# Reshaping a minibinder against an ABM domain

A phenylalanine on one of the target's helices marked the site, with nonpolar side chains and several arginines lining the surface around it. The target was an ABM domain-containing protein from unclassified Chloroflexota, and the binder an 80-residue helical minibinder. All structures and effects described here were computed, not measured.

Target sequence: MGENNMVVVQNRITAPASMAERIEHGFGQHSNLNEQPGFVSFKLLKATQAPGVAEDEVLYIASTEWESMEAYEAWRSGDAFARAHSGGQGPMRATLEIFEVKVTR

Starting binder: MTPRELFLEILRRAGDDWPREFIADFYRARKNGETSENKQEAAFEIFAEAMLFQGALTGKEREQLTLESFIEFAEELMNQ

This is the structural model for those sequences.
Amino acid sequence: MGENNMVVVQNRITAPASMAERIEHGFGQHSNLNEQPGFVSFKLLKATQAPGVAEDEVLYIASTEWESMEAYEAWRSGDAFARAHSGGQGPMRATLEIFEVKVTR
Amino acid sequence: MTPRELFLEILRRAGDDWPREFIADFYRARKNGETSENKQEAAFEIFAEAMLFQGALTGKEREQLTLESFIEFAEELMNQ
């Protein structure tokens, strides 16, 4: 399978450290994403080294991989992409970034 | 569907008690003054993202929810 248009979508979220176990439990549950057309994988990442994270906070990235931008947008109805490009005027606690996969091994 | 009705539907669709417990924790942190606007926003985003992940919330439905509606729902749920 040669995936030349794959994308990775990452939601970077800073959360109170006291919520870490609850967050990991919620994302560790059964997910309908495995049935979603074009879905490749999900990882919940917890930062172990990240500048700018307060001592009472944790940093998570909810990272999904998709066969195409179209597959991702079908799932999110475009909402996440619009939020990522809106410039965020309110307090910033979550940052959505979208990446093209250029190389994989 | 109103945000309140949607939150109730999310609770109904979820396969366990995690969303209700998350809301309870959120409410208690606010009540005790153990939170900030930034932490509340992050909690709401985590809730919404987890529910999208589980399939209890669709991307289109997510557009209808805000931190303000989440706060209102949490207060209603915990004061029943």

The binder's third helix crossed that phenylalanine, target F27, while its second lay along target M19, R22, H25 and G26. Every replacement was made in the binder, and each mutant was compared with the parent sequence, meaning the best design at that point.

## The target helix carrying F27

Carrying K39P+Q54R, the modelled complex appeared about as stable as that of the parent sequence, which was kept. Proline gave up the lysine's salt bridge to target D56 and met target P91 instead. Arginine preserved a hydrogen bond to the target backbone at G26 and added one at H25, so loss and gain may have cancelled.

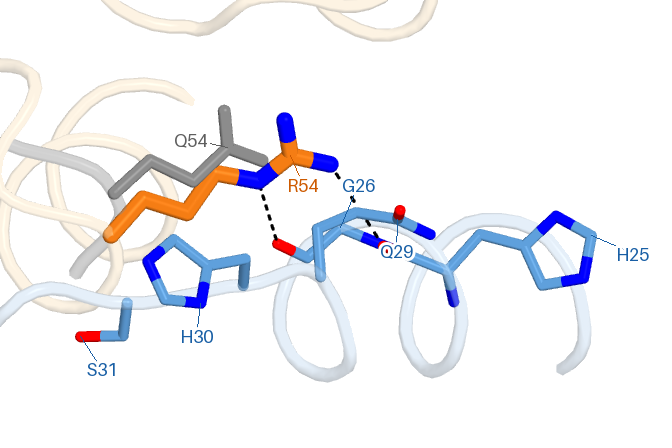
Q54R beside target H25, G26 and Q29, with the old side chain gray, the new one orange and target residues blue. Only one of the repeated predictions is pictured each time, with dashes for its possible hydrogen bonds; a bond that most other predictions lack is treated as absent in the text.

D16L+F22W+E49Q pushed predicted binding downward. In the parent sequence, binder D16 had grazed target Q29, binder F22 had rested on target M19 and R22, and binder E49 had bonded to target N11 and R76. The mutant could not be placed reliably, leaving the lost charge opposite R76 as only one possible cause.

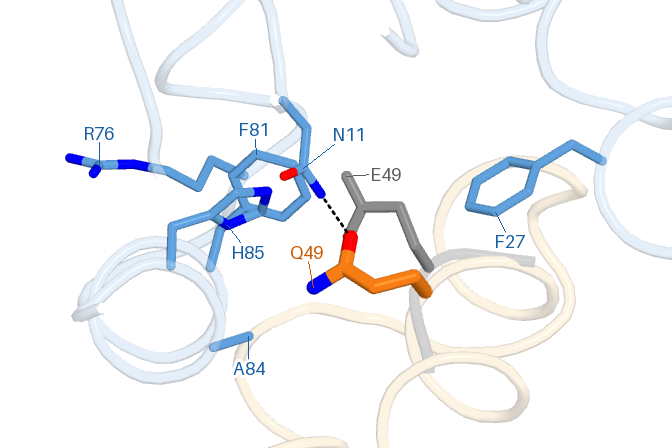
E49Q with target N11, F27 and R76.

When F22I+G55R was introduced, the computed verdict was severe impairment. It removed the aromatic ring beside target M19 and R22 and put a long, charged side chain on a loop glycine near target N32. No dependable arrangement emerged to show which mattered.

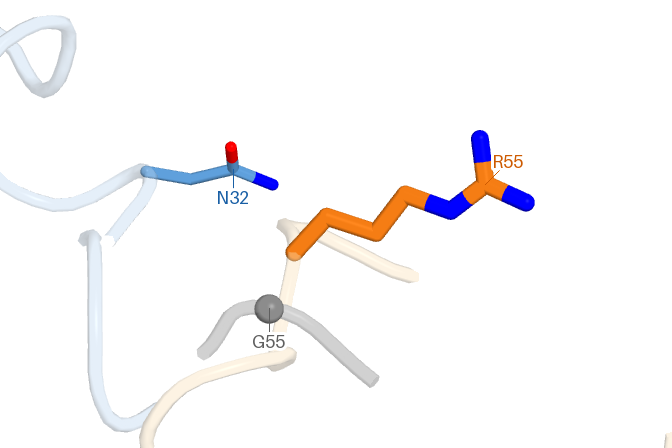
G55R near target N32, with the mutant laid onto the earlier design's pose.

The W18Y+E49Y mutant was predicted to be a worse binder than the parent sequence. Binder Y18 lost the tryptophan's hydrogen bond to the backbone of target R22. Binder Y49 still touched target N11 and F27, but without the hydrogen bond to N11 or the salt bridge to target R76. The binder shifted, and ring contacts apparently made poor substitutes for polar ones.

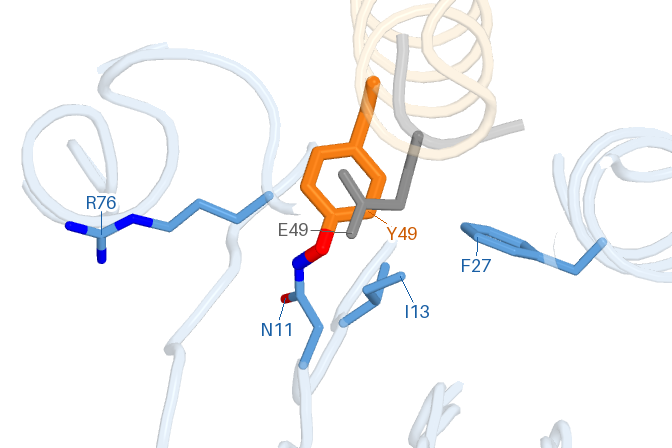
E49Y among target N11, I13, F27 and R76.

Carrying N38D+A50V, the modelled complex appeared far more stable, and this mutant became the parent sequence. Valine covered target G26 as well as F27, plausibly filling the space over a residue with no side chain. Aspartate stayed against target R93, where negative charge should be welcome, though no salt bridge appeared. Binder E45 also gained a hydrogen bond to target N11. Neither replacement was tested alone.

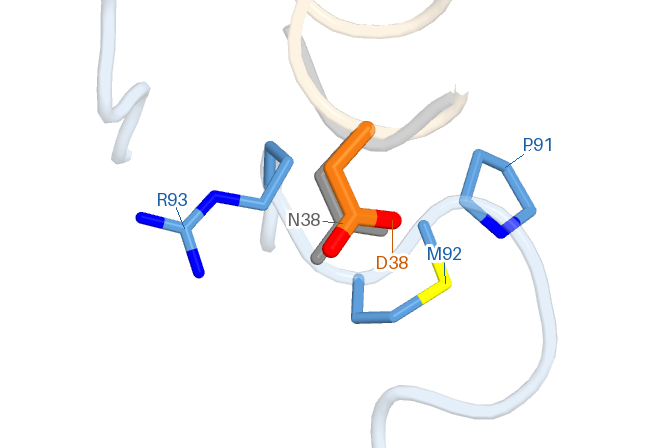
N38D beside target P91, M92 and R93.

## The surface between target F27 and W75

T35L+F53I moved predicted binding upward, and both replacements were carried forward. Leucine brought a binder loop lightly against target M19 and R22. Binder F53 had reached target F27, L33 and F42, whereas the smaller isoleucine sat against N11 and F27. As the binder shifted, its W18 left target R22 and hydrogen-bonded to target H25.

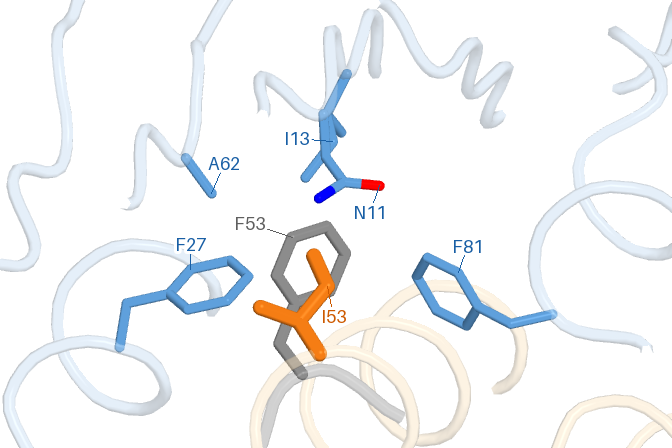
F53I near target N11 and F27, with the old binder laid onto the new pose.

With E41P+L52A+K60R introduced, the predicted verdict was impairment. Arginine gained a salt bridge to target D79, but alanine lost the leucine's contacts with target R76 and F81, touching W75 instead. Proline lost contact with target P91 and may also have strained the third helix.

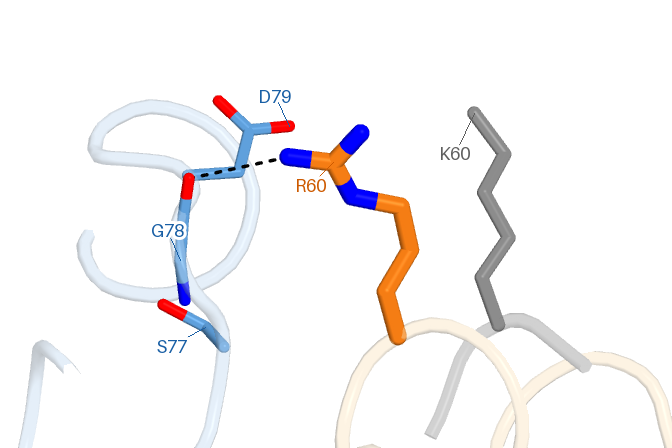
K60R alongside target S77, G78 and D79.

The V50A+L57F+T58S mutant was computed to bind worse than the parent sequence. Alanine kept target F27 but no longer covered G26, and the two loop positions lost faint contacts with target R76 and D79. This fitted a role for valine's extra bulk without isolating it.

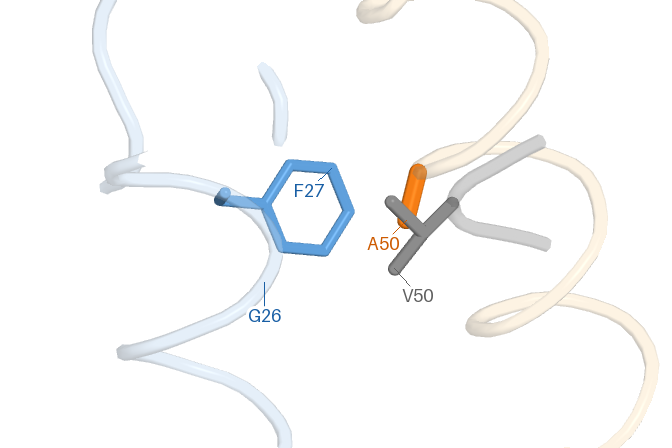
V50A facing target G26 and F27.

Carrying E41Q+I53F, the predicted complex appeared less stable. The restored phenylalanine regained target L33 and F42 in a shifted pose, while glutamine exchanged contact with target P91 for a glancing one with M92. The ring's broader reach did not ensure a better interface.

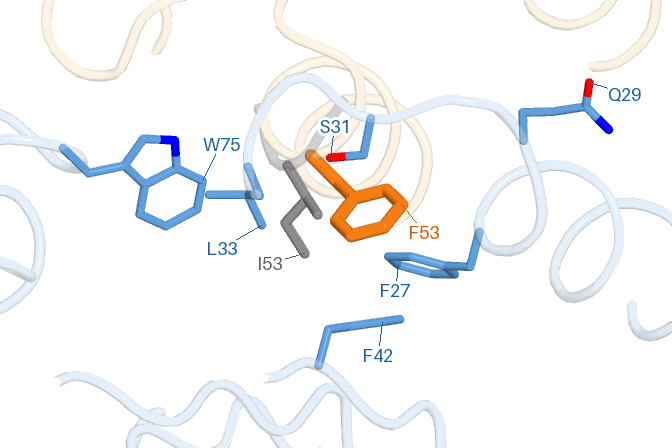
I53F among target F27, L33 and F42, with the old binder laid onto the new pose.

I53F+Q54R left predicted binding basically where it was, and the parent sequence stayed. Phenylalanine now extended to target A62, T64 and W75 too. Arginine traded the glutamine's hydrogen bonds with target G26 and S31 for a backbone bond to N32. Phenylalanine at binder position 53 thus seemed acceptable in some combinations.

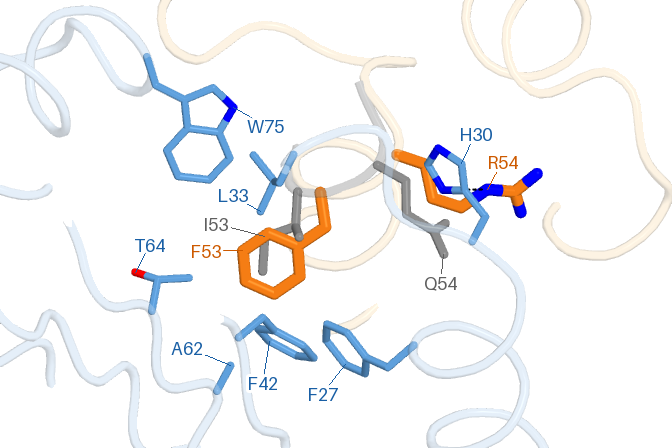
I53F+Q54R with target F27, H30, L33 and W75, the old binder laid onto the new pose.

When L52Y+I53T was introduced, the modelled verdict was a large impairment. Tyrosine leaned on target R76 but lost the leucine's backbone hydrogen bond there and its contact with target F81. Threonine retained only target F27. Two added hydroxyl groups may have suited this largely nonpolar patch poorly.

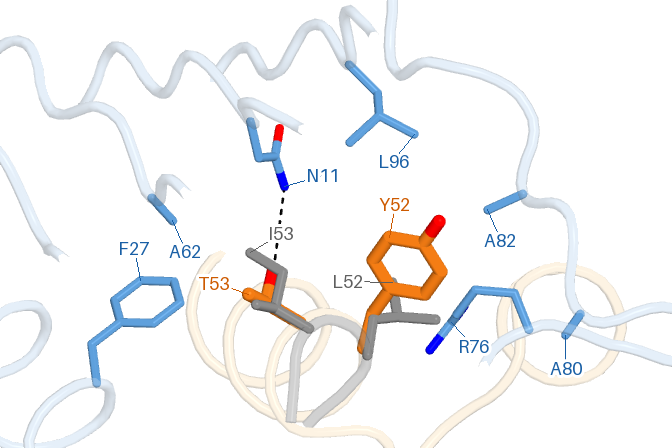
L52Y+I53T near target N11, F27 and R76.

The L35D+L52I mutant was a far worse predicted binder than the parent sequence. Aspartate lost the leucine's light touch on target M19 and R22. Isoleucine met target W75 and R76, again without the backbone bond or the F81 contact. Either the loop's new charge or branching close to the helix backbone could have been responsible.

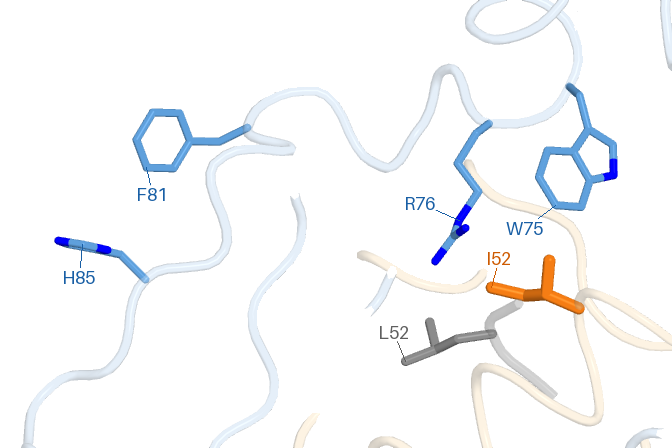
L52I beside target W75, R76 and F81.

## Along the binder's third helix and its flanks

Carrying K39Q+M51A+Q54R, the modelled complex appeared more stable, making this the new parent sequence. Glutamine stayed on target P16 and hydrogen-bonded to target E57. Arginine lay against target Q29, giving up the bonds to G26 and S31, while binder position 51 had no lasting contact before or after. The pose shifted, returning binder W18 to target R22. The E57 bond may have helped, but its share could not be separated.

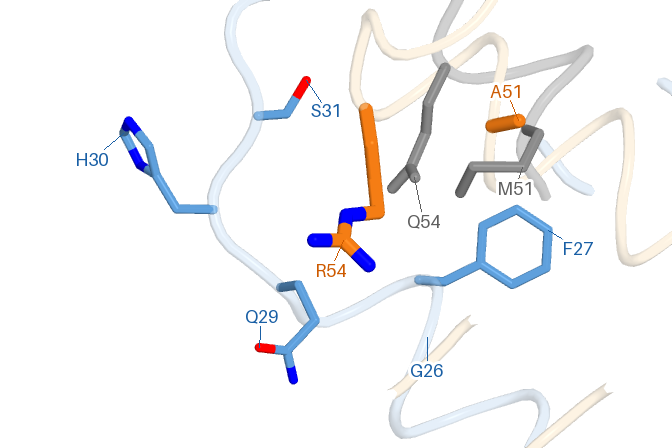
M51A+Q54R with target G26, Q29 and S31.

F22G+A43V+G55N drove predicted binding downward. Valine settled against target P16 and M19, and asparagine hydrogen-bonded to target W75. However, glycine removed the ring covering target M19 and R22, and binder W18 lost contacts with target R22 and H25. The damage along the second helix probably outweighed the gains.

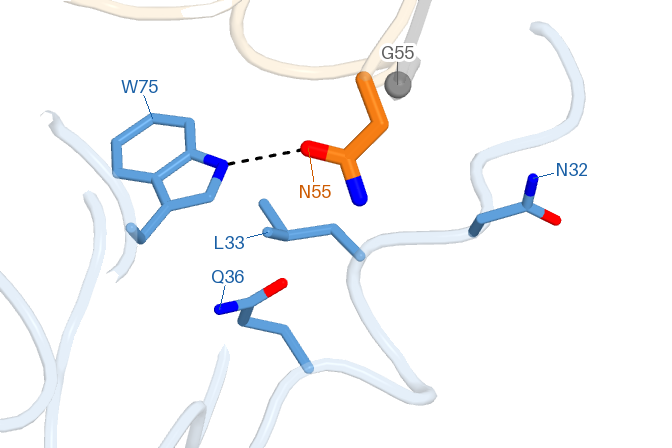
G55N among target N32, L33 and W75.

With D38S+E63I introduced, the computed verdict was essentially no change, and the parent sequence was retained. Serine let go of target R93. Isoleucine removed a negative charge close to target D79 and brushed target G78, A80 and F81. The effects may have offset each other, or both may have been small.

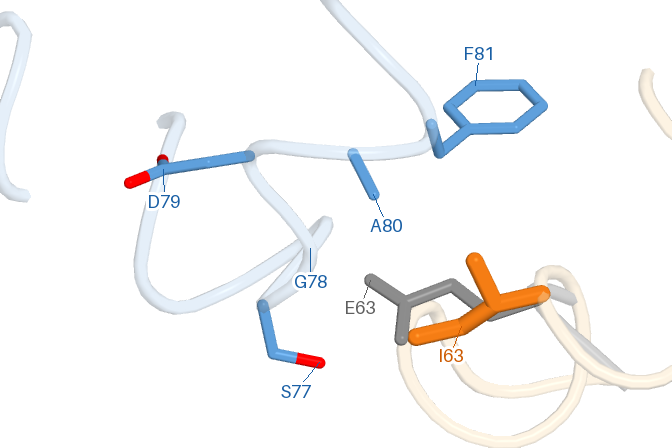
E63I near target G78, D79, A80 and F81.

The E49V+V50I mutant was expected to bind far worse than the parent sequence. Isoleucine still covered target G26 and F27, but binder V49 could form neither the hydrogen bond to target N11 nor the salt bridge to R76. The binder moved, and its Q39 lost target E57. Loss of the carboxylate seemed the likelier cause, though crowding by isoleucine remained possible.

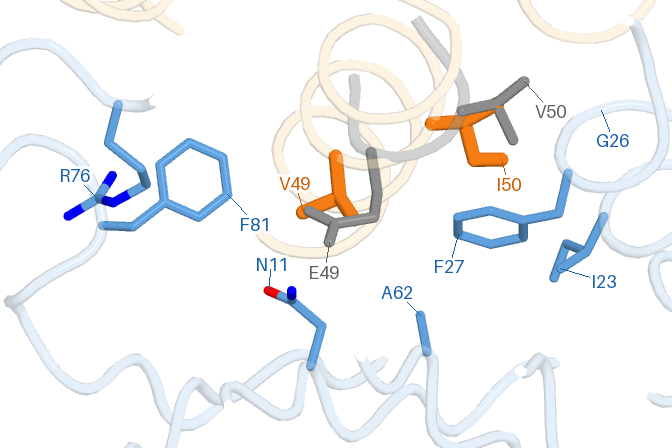
E49V+V50I facing target N11, G26, F27 and R76.

## The interface as a whole

The best design carried T35L+N38D+K39Q+A50V+M51A+F53I+Q54R and was predicted to bind far better than the starting binder, with a confidently modelled interface.

Final binder: MTPRELFLEILRRAGDDWPREFIADFYRARKNGELSEDQQEAAFEIFAEVALIRGALTGKEREQLTLESFIEFAEELMNQ

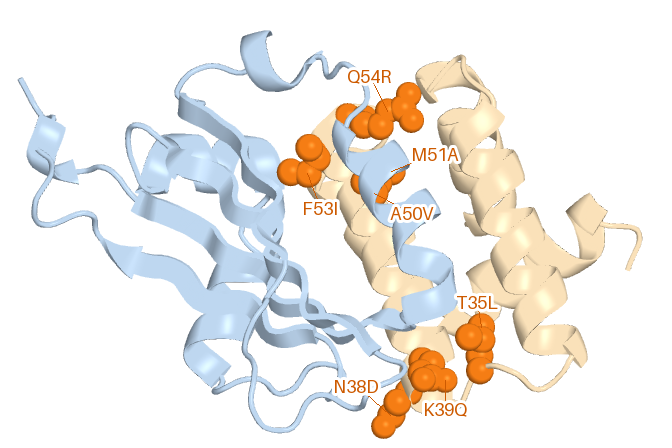
The whole final complex, with the target pale blue, the binder pale orange and side chains that differ from the start as orange spheres.

The predictions favored a nonpolar helix face over target F27: binder I46, a valine at 50 that also covered target G26, leucine at 52 and isoleucine at 53, where phenylalanine was sometimes tolerated. Beside it they favored a glutamate at 49, linking target N11 and R76. Binder W18 and F22 supplied aromatic cover around target R22, whose charge was met by binder E21 and D25. At the edge, the preferred design placed binder L35 on target P16 and binder Q39 against target E57, while binder positions 38, 54 and 63 seemed more permissive.

The predictions disfavored every mutant that replaced binder F22, E49 or L52, although each carried other replacements too. They argued against giving up that ring, carboxylate or leucine, even in exchange for new polar contacts at the rim.